Side-chain swaps in an antibody Fv directed at Rare lipoprotein A

The starting design was an antibody Fv of 235 residues, made up of heavy-chain (HC) and light-chain (LC) variable domains. It could not be placed with confidence on its target, Rare lipoprotein A from Hyphomicrobiales, of which the sequence used may be a single domain. Every structure and binding outcome described here came from computation, and none from experiment.

Target sequence: MNPSAMTAAHKTLPLGSKIRVTNQRNGKTIIVRINDRGPFIRGRVLDLSKGAASQLGFIQSGHTNVCFEKIN

Starting design: VH: QVQLVQSGAEVKKPGSSVKVSCKASGGNFNLDLLSWVRQAPGQGLEYLGYIEPVFDIANYNEKFKGRVTITADKSTSTAYMELSSLRSEDTAVYYCARDKVTIGNGYPPNMVWGQGTMVTVSS VL: DVVMTQSPLSLPVTLGQPASISCRSSQSLVDSYGDTYLNWFQQRPGQSPRRLIYKVSNRDSGVPDRFSGSGSGTDFTLKISRVEAEDVGVYYCMQEIQETATFGQGTKLEIK

Modelled complex:
Amino acid sequence: MNPSAMTAAHKTLPLGSKIRVTNQRNGKTIIVRINDRGPFIRGRVLDLSKGAASQLGFIQSGHTNVCFEKIN
Amino acid sequence: QVQLVQSGAEVKKPGSSVKVSCKASGGNFNLDLLSWVRQAPGQGLEYLGYIEPVFDIANYNEKFKGRVTITADKSTSTAYMELSSLRSEDTAVYYCARDKVTIGNGYPPNMVWGQGTMVTVSS
Amino acid sequence: DVVMTQSPLSLPVTLGQPASISCRSSQSLVDSYGDTYLNWFQQRPGQSPRRLIYKVSNRDSGVPDRFSGSGSGTDFTLKISRVEAEDVGVYYCMQEIQETATFGQGTKLEIK
Repeated sequence: MNPSAMTAAHKTLPLGSKIRVTNQRNGKTIIVRINDRGPFIRGRVLDLSKGAASQLGFIQSGHTNVCFEKIN
Repeated sequence: QVQLVQSGAEVKKPGSSVKVSCKASGGNFNLDLLSWVRQAPGQGLEYLGYIEPVFDIANYNEKFKGRVTITADKSTSTAYMELSSLRSEDTAVYYCARDKVTIGNGYPPNMVWGQGTMVTVSS
Repeated sequence: DVVMTQSPLSLPVTLGQPASISCRSSQSLVDSYGDTYLNWFQQRPGQSPRRLIYKVSNRDSGVPDRFSGSGSGTDFTLKISRVEAEDVGVYYCMQEIQETATFGQGTKLEIK
């Protein structure tokens, strides 16, 4: 298993930071590591890697409500 | 059901500061995106900035850099906007507005606005 | 900064007739995925603003279907198919392709 494949971009969190993301539509939860910067569009907080988005069940929906938890 | 209630009108002297509060009820404040917009009398809308309470990250309009501070208190579901070094041209109605943060191409539900807070700056 | 320019700034309309408001941006509002970040707001006299349209053409919940948005790239239009008395107010376009949103100057719609 390759945990580094579970990654996301964030504007300002330190690279290497871990966060828990829960998709409130389906209850799925993932842990991602911040390894990149962005997105820089108002109100978009994360861009998930393709693997992370798939595990969260995000791709089938045009939008989703999520809950975040910093792990640090 | 979701409401934003702002603090009351303020009269301030030039050079002072004002801190306007915006209390959210209903919904999940941690997942909000709270924006601040102002409107001088007879004028259009001007964006000040926003905060994402989930990460405690604020972003500011460069025009107000160094004078505006936006914060949030998750325990009280309240956002704050503080504007320092007040000038007469800062006289305006200050609005907070609520949206939700998104991942990917999602779009938030209906946007909600506070009732506005009149701030008058006069000597 | 992205500059948003509206026309007309004043729009007298006969009750029941159509109205059209133009908005132009100084740069493209399209991101690398093809989404276009242009919104329309209404402010009735004495009230807070209200979002009508997001992402060019999507009506917010509770917005009457007589309101429609269209356009692409840098040129956008808000249309009201039949103006009603309650539509009096100022209409703003807004970009959010950048972290700092900017509004157009506003278009004041009046019944003549």

Residues were numbered sequentially along each chain, without an antibody numbering scheme, and those labelled HC or LC belong to the binder. Each round applied one or more swaps to the best design so far, termed the incumbent.

1. The HC V54I + HC G106T variant was predicted to lose affinity. The first swap enlarged a branched hydrophobic residue in CDR-H2, and the second put a branched, hydroxyl-bearing side chain on a flexible CDR-H3 glycine. Neither design had a reliable placement, so no contact could account for the loss, and the starting design remained the incumbent.

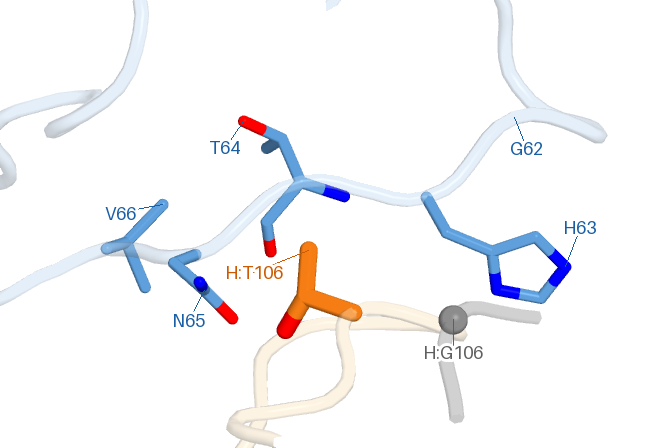
HC G106T is shown with target residues Gly62 to Val66, with the old side chain gray, the new one orange and the target's residues blue, as in all close-ups. Dashes in these pictures mark polar contacts in a single prediction; a bond that most other predictions lack is treated as absent in the text.

2. Against the target, the LC Y33N variant performed worse than the incumbent in the prediction. A broad aromatic ring in CDR-L1 gave way to a small amide, which could still form hydrogen bonds but offered less surface for packing. The binding geometry stayed uncertain, and the swap was dropped.

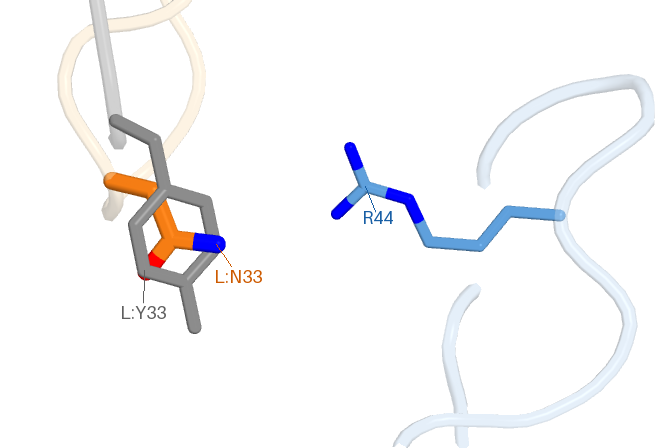
LC Y33N is shown with target Arg44.

3. Per the model, binding after HC L33T moved downward relative to the incumbent. Threonine made this CDR-H1 position shorter and more polar. Reduced hydrophobic surface was a possible cause, although there was no dependable complex in which to check it. Leucine was retained.

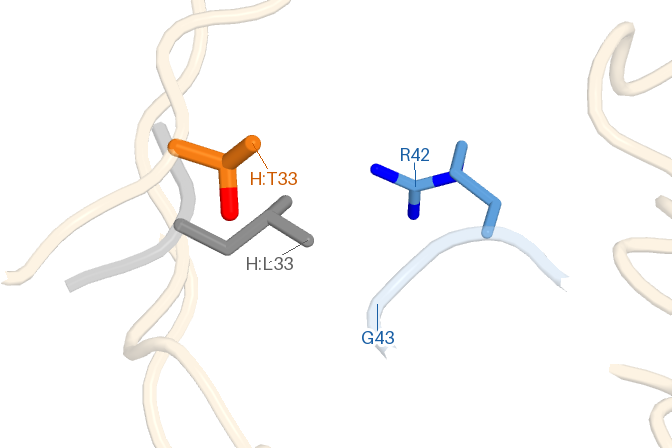
HC L33T is shown with target Arg42 and Gly43.

4. The pair HC L31Y + LC E99T was computed to be probably looser in its binding than the incumbent. It introduced a phenolic ring into CDR-H1 and removed a negative charge from CDR-L3. With the interface unresolved, the two effects could not be separated, and both swaps were discarded.

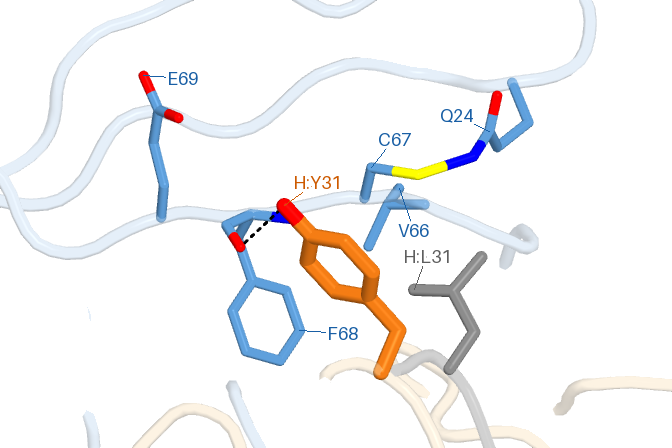
HC L31Y is shown with target Gln24 and Val66 to Glu69.

5. For HC N105Y, the predicted effect on binding was unfavorable. A compact polar residue in CDR-H3 became a bulky aromatic one, yet the added surface brought no well-defined docking arrangement. The cause of the decline remained open, and asparagine stayed.

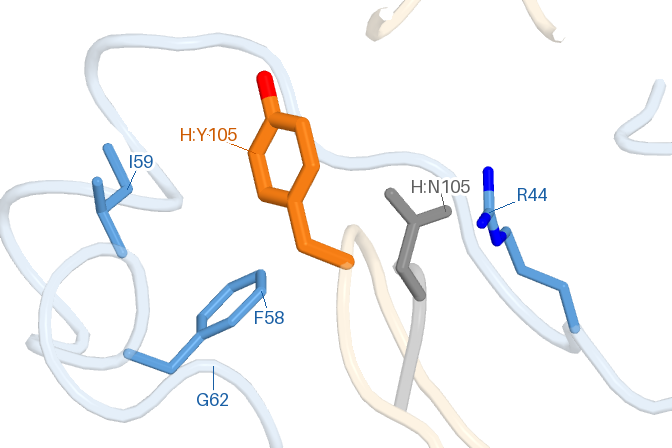
HC N105Y is shown with target Arg44, Phe58, Ile59 and Gly62.

6. Following HC E52F + HC F55E, the binder was expected to hold the target less tightly. The acid and the aromatic ring of CDR-H2 traded places while composition and net charge stayed the same, which suggested that their locations mattered. No trustworthy contacts were available, and the original order was kept.

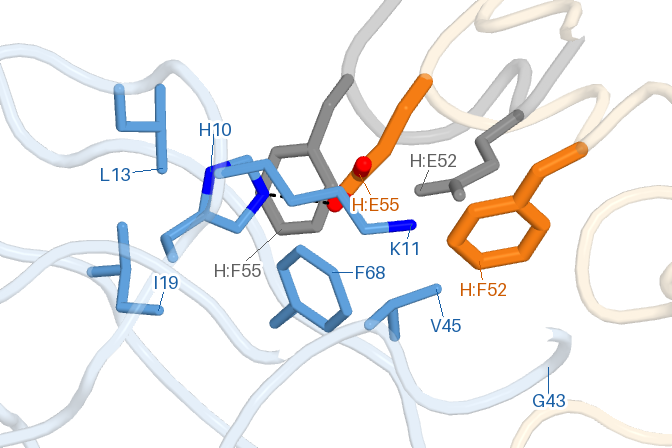
HC E52F + HC F55E is shown with target His10, Lys11, Leu13, Ile19, Gly43, Val45 and Phe68.

7. The HC E52Y + LC E96Q variant lost predicted affinity. Each swap removed a carboxylate, one from CDR-H2 and the other from CDR-L3. Weaker attraction to basic target residues was plausible, but the Fv still lacked a settled position, and neither swap was carried forward.

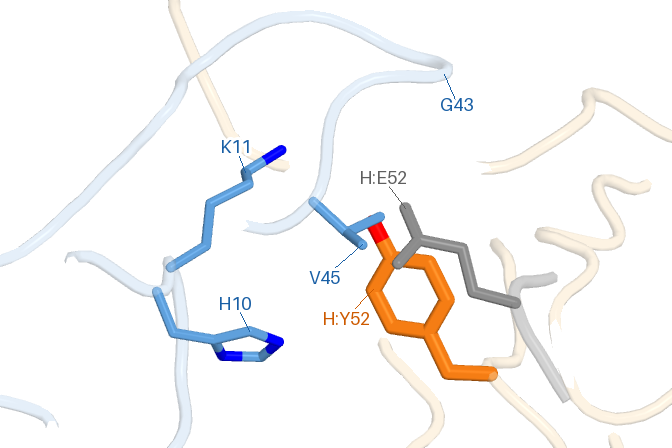
HC E52Y is shown with target His10, Lys11, Gly43 and Val45.

8. Against the target, the HC L31F variant was modelled as performing worse than the incumbent. Unlike round 4, this round tested an aromatic ring at the CDR-H1 site on its own. Both results were consistent with a preference for the smaller, aliphatic leucine, though the uncertain placement gave no structural reason. The starting design stood.

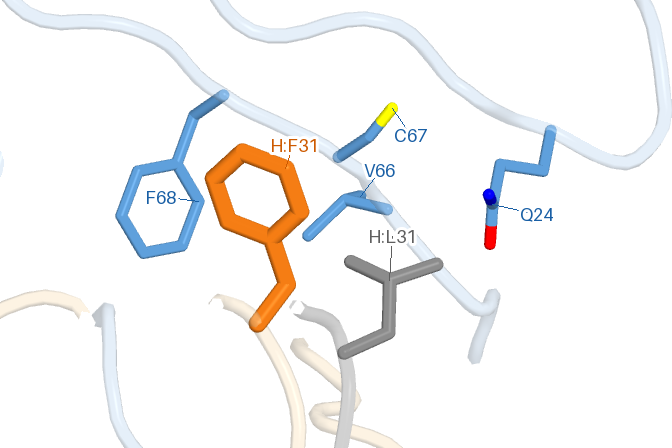
HC L31F is shown with target Gln24, Val66, Cys67 and Phe68.

9. Per the model, binding after HC G104N moved sharply upward, and the Fv now sat on the target in a well-defined way. The backbone of HC Asn104, in CDR-H3, hydrogen-bonded to target Arg44 and to the main chain of target Leu46. The residue also lay against target Asp47, Leu48 and Phe58, and its side-chain amide bonded to the Leu48 backbone. Glycine had no side chain with which to make that bond, so the amide probably anchored the loop, perhaps helped by reduced flexibility. This variant became the incumbent.

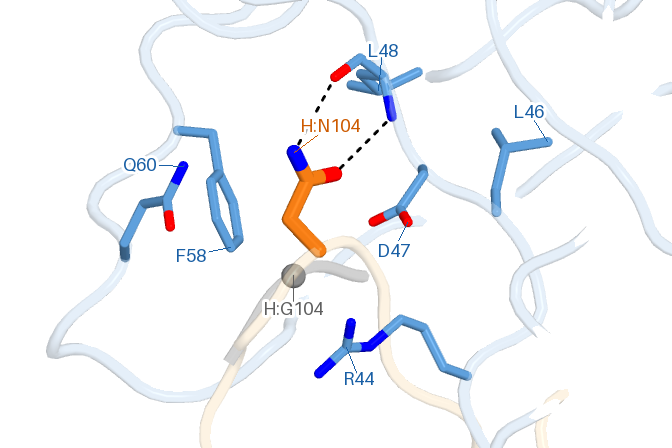
HC G104N is shown with target Arg44, Leu46, Asp47, Leu48, Phe58 and Gln60.

10. HC T102V + LC Y33L was flagged by the model as probably far looser than the incumbent. In CDR-H3, HC Val102 preserved the main-chain pairing with target Gly43 and Val45 and rested against target Arg44 and Thr64, but lacked the hydroxyl that had bonded to the Gly43 backbone. LC Tyr33 had lain against target Arg44 and hydrogen-bonded to target Asp47, whereas leucine only grazed the arginine. New packing of HC Leu31 on target Val66 and LC Tyr37 on target Ile41 did not compensate. The lost polar bonds were a likely cause, though neither swap could be blamed alone. Both were rejected.

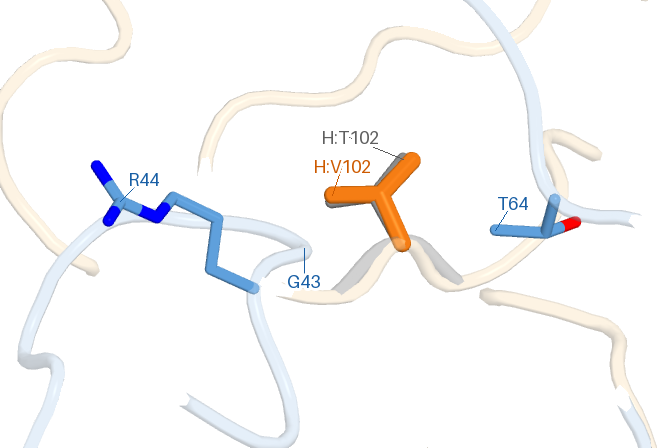
HC T102V is shown with target Gly43, Arg44 and Thr64.

11. For HC I57T + HC P109S, the computed effect on binding was favorable. In CDR-H2, HC Ile57 had brushed target His10 and Thr12, and threonine made similarly faint contact with target Lys11 and Thr12. In CDR-H3, HC Pro109 had no consistent partner, while serine just reached target His63. Nearby, HC Tyr107 gained packing against target Ser61 but lost its main-chain bond with target Thr64, and HC Ile103 lost contact with target Leu46. These mixed changes did not clearly explain the gain, although removing proline may have let the loop resettle. Both swaps entered the incumbent.

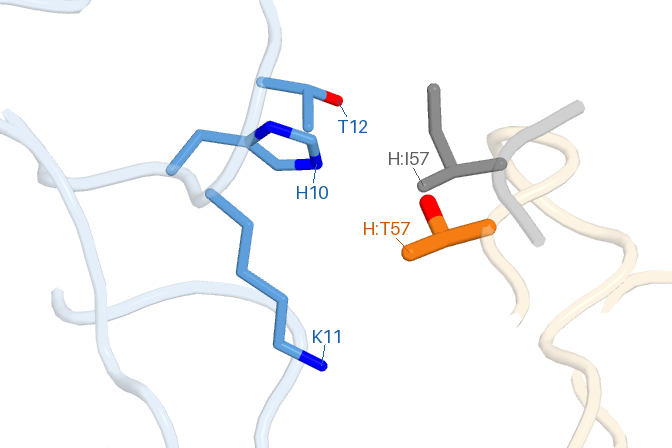
HC I57T is shown with target His10, Lys11 and Thr12.

12. Following HC V101D, the binder was predicted to bind far less tightly. HC Val101, in CDR-H3, had made a hydrophobic contact with target Val45, and with aspartate there the complex could no longer be placed reliably. A carboxylate is costly to strip of water beside a nonpolar partner, which probably explained the collapse. Valine was kept.

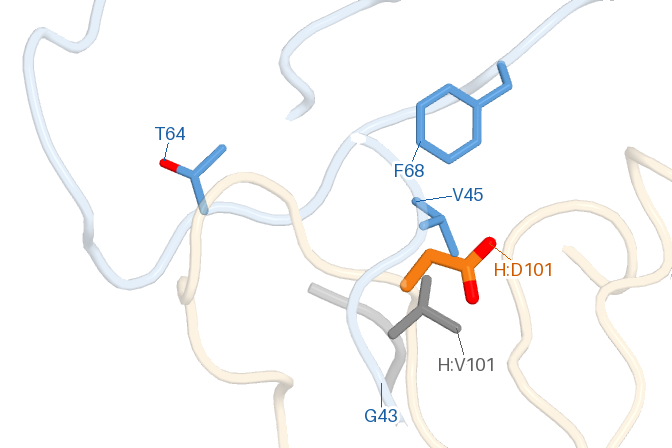
HC V101D is shown with target Gly43, Val45, Thr64 and Phe68.

13. The HC N104D + HC G106I variant suffered a large loss of predicted affinity. HC Asn104 had bonded to target Arg44, Leu46 and Leu48, and HC Gly106 had lightly touched target Phe58 and Gln60, but the variant had no dependable binding geometry. Aspartate would remove the amide's hydrogen-bond donor and put a like charge near target Asp47, while isoleucine could crowd or stiffen the loop. Either might have been responsible, and the incumbent was unchanged.

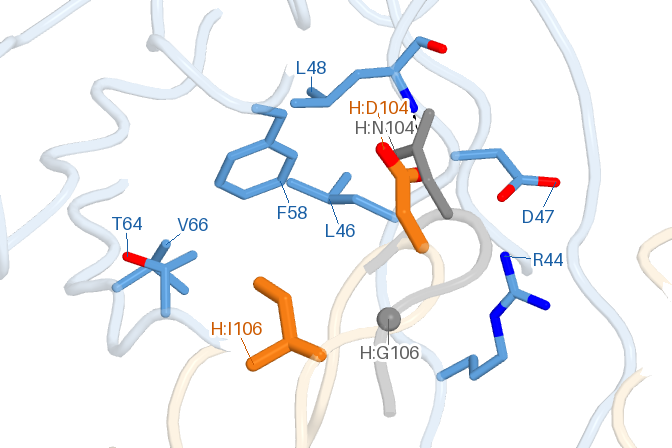
HC N104D + HC G106I is shown with target Arg44, Leu46, Asp47, Leu48, Phe58, Thr64 and Val66.

14. Against the target, the LC E99F variant fell short of the incumbent in the prediction. The CDR-L3 glutamate had rested against target Phe40, and phenylalanine kept that contact while also reaching target Lys11. HC Tyr50, however, lost its hydrogen bond to that lysine as it gained packing on target Arg42, and LC Gln98 lost its main-chain bond with the same arginine. The added packing apparently did not repay the lost bonds, so glutamate stayed.

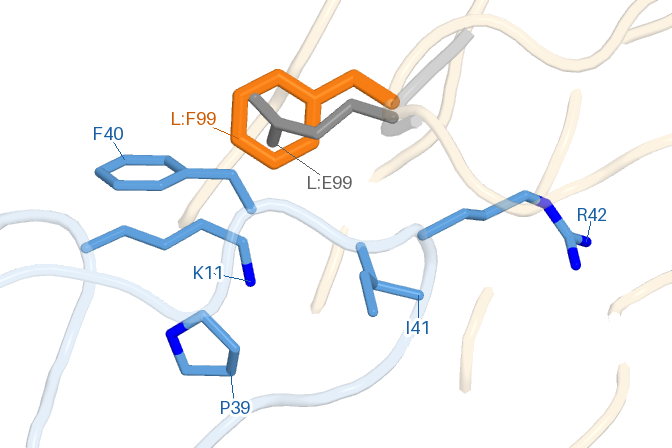
LC E99F is shown with target Lys11 and Pro39 to Arg42.

15. Per the model, binding after HC D99E + LC E96D moved upward. The CDR-H3 acid grew by a methylene group and the CDR-L3 acid shrank by one. Both formed salt bridges with target Arg42 before and after, and the LC residue also continued to lie against it. Because the partners were unchanged, a better fit of the carboxylates around the arginine could only be inferred. The swaps were carried forward together.

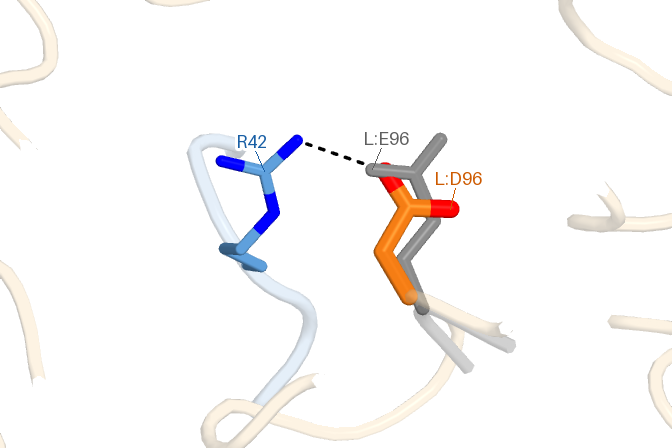
LC E96D is shown with target Arg42.

16. HC N104W + LC D35N was computed to be probably much looser than the incumbent. HC Trp104 kept the backbone bond to target Arg44 and the contact with target Phe58, but gave up target Leu46, Asp47 and Leu48 for packing on target Ile59 and Gly62 and a bond to the target Ser61 backbone. In CDR-L1, LC Asp35 had hydrogen-bonded to target Gln60, whereas asparagine found no steady partner. HC Asn105 also lost its hold on that glutamine, and HC Leu31 left target Cys67, while HC Phe55 gained packing on target Val45 and HC Ile103 a main-chain bond with target Gly62. The bulky indole may have displaced CDR-H3, but its effect was not isolated. Neither swap was kept.

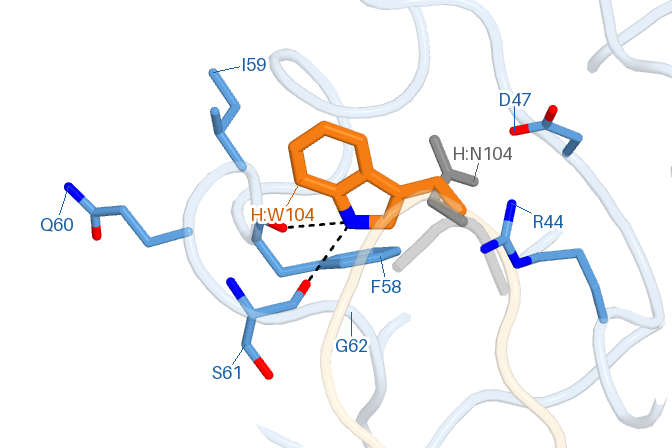
HC N104W is shown with target Arg44, Asp47 and Phe58 to Gly62.

The best design overall was the incumbent from round 15, which carried HC I57T + HC D99E + HC G104N + HC P109S + LC E96D. It was predicted to bind far better than the starting design, and its interface was modelled with confidence.

Final design: VH: QVQLVQSGAEVKKPGSSVKVSCKASGGNFNLDLLSWVRQAPGQGLEYLGYIEPVFDTANYNEKFKGRVTITADKSTSTAYMELSSLRSEDTAVYYCAREKVTINNGYPSNMVWGQGTMVTVSS VL: DVVMTQSPLSLPVTLGQPASISCRSSQSLVDSYGDTYLNWFQQRPGQSPRRLIYKVSNRDSGVPDRFSGSGSGTDFTLKISRVEAEDVGVYYCMQDIQETATFGQGTKLEIK

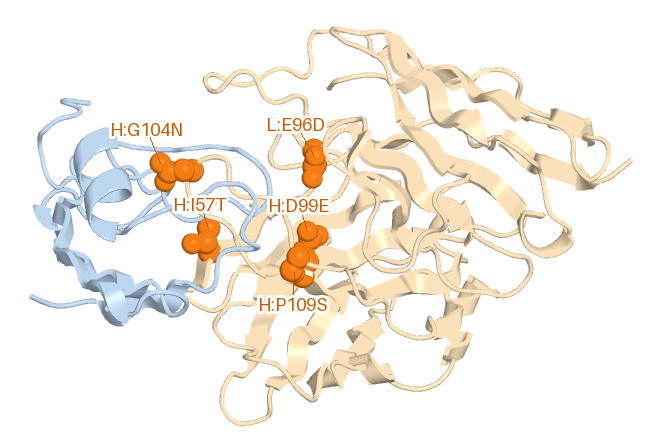
The whole final complex is shown with the target pale blue, the binder pale orange and the side chains that differ from the start as orange spheres.

Taken together, the predictions favored a CDR-H3 that paired its backbone with the target stretch from Gly43 to Leu46. Asparagine at HC 104, a compact neutral amide reaching the target Leu48 backbone, was the only swap to improve predicted binding on its own. Around it, the favored loop had a nonpolar HC Val101 against target Val45, a hydroxyl at HC Thr102, and a hydrophobic HC Ile103 among target Leu48, Phe58, Val66 and Phe68. HC Asn105, HC Tyr107 and LC Asp35 held target Gln60.

The favored design also met the target's basic residues with acids. HC Glu99 and LC Asp96 engaged target Arg42, HC Glu52 engaged target Lys11, and LC Asp31 engaged target Arg44, alongside the ring of LC Tyr33. Hydrophobic side chains completed the interface, with HC Leu31, Val54 and Phe55 around target Phe68 and HC Leu33 against target Arg42 and Gly43. Small polar residues at HC 57 and HC 109 were favored as a pair.

The predictions argued against a negative charge at HC 101, phenylalanine at HC 31 or LC 99, tyrosine at HC 105, and smaller polar replacements for HC Leu33 or LC Tyr33. Less certainly, because these came in paired swaps, they also disfavored an acid or a large ring at HC 104, branched residues at HC 106, and removal of the HC Glu52 charge or the HC Thr102 hydroxyl.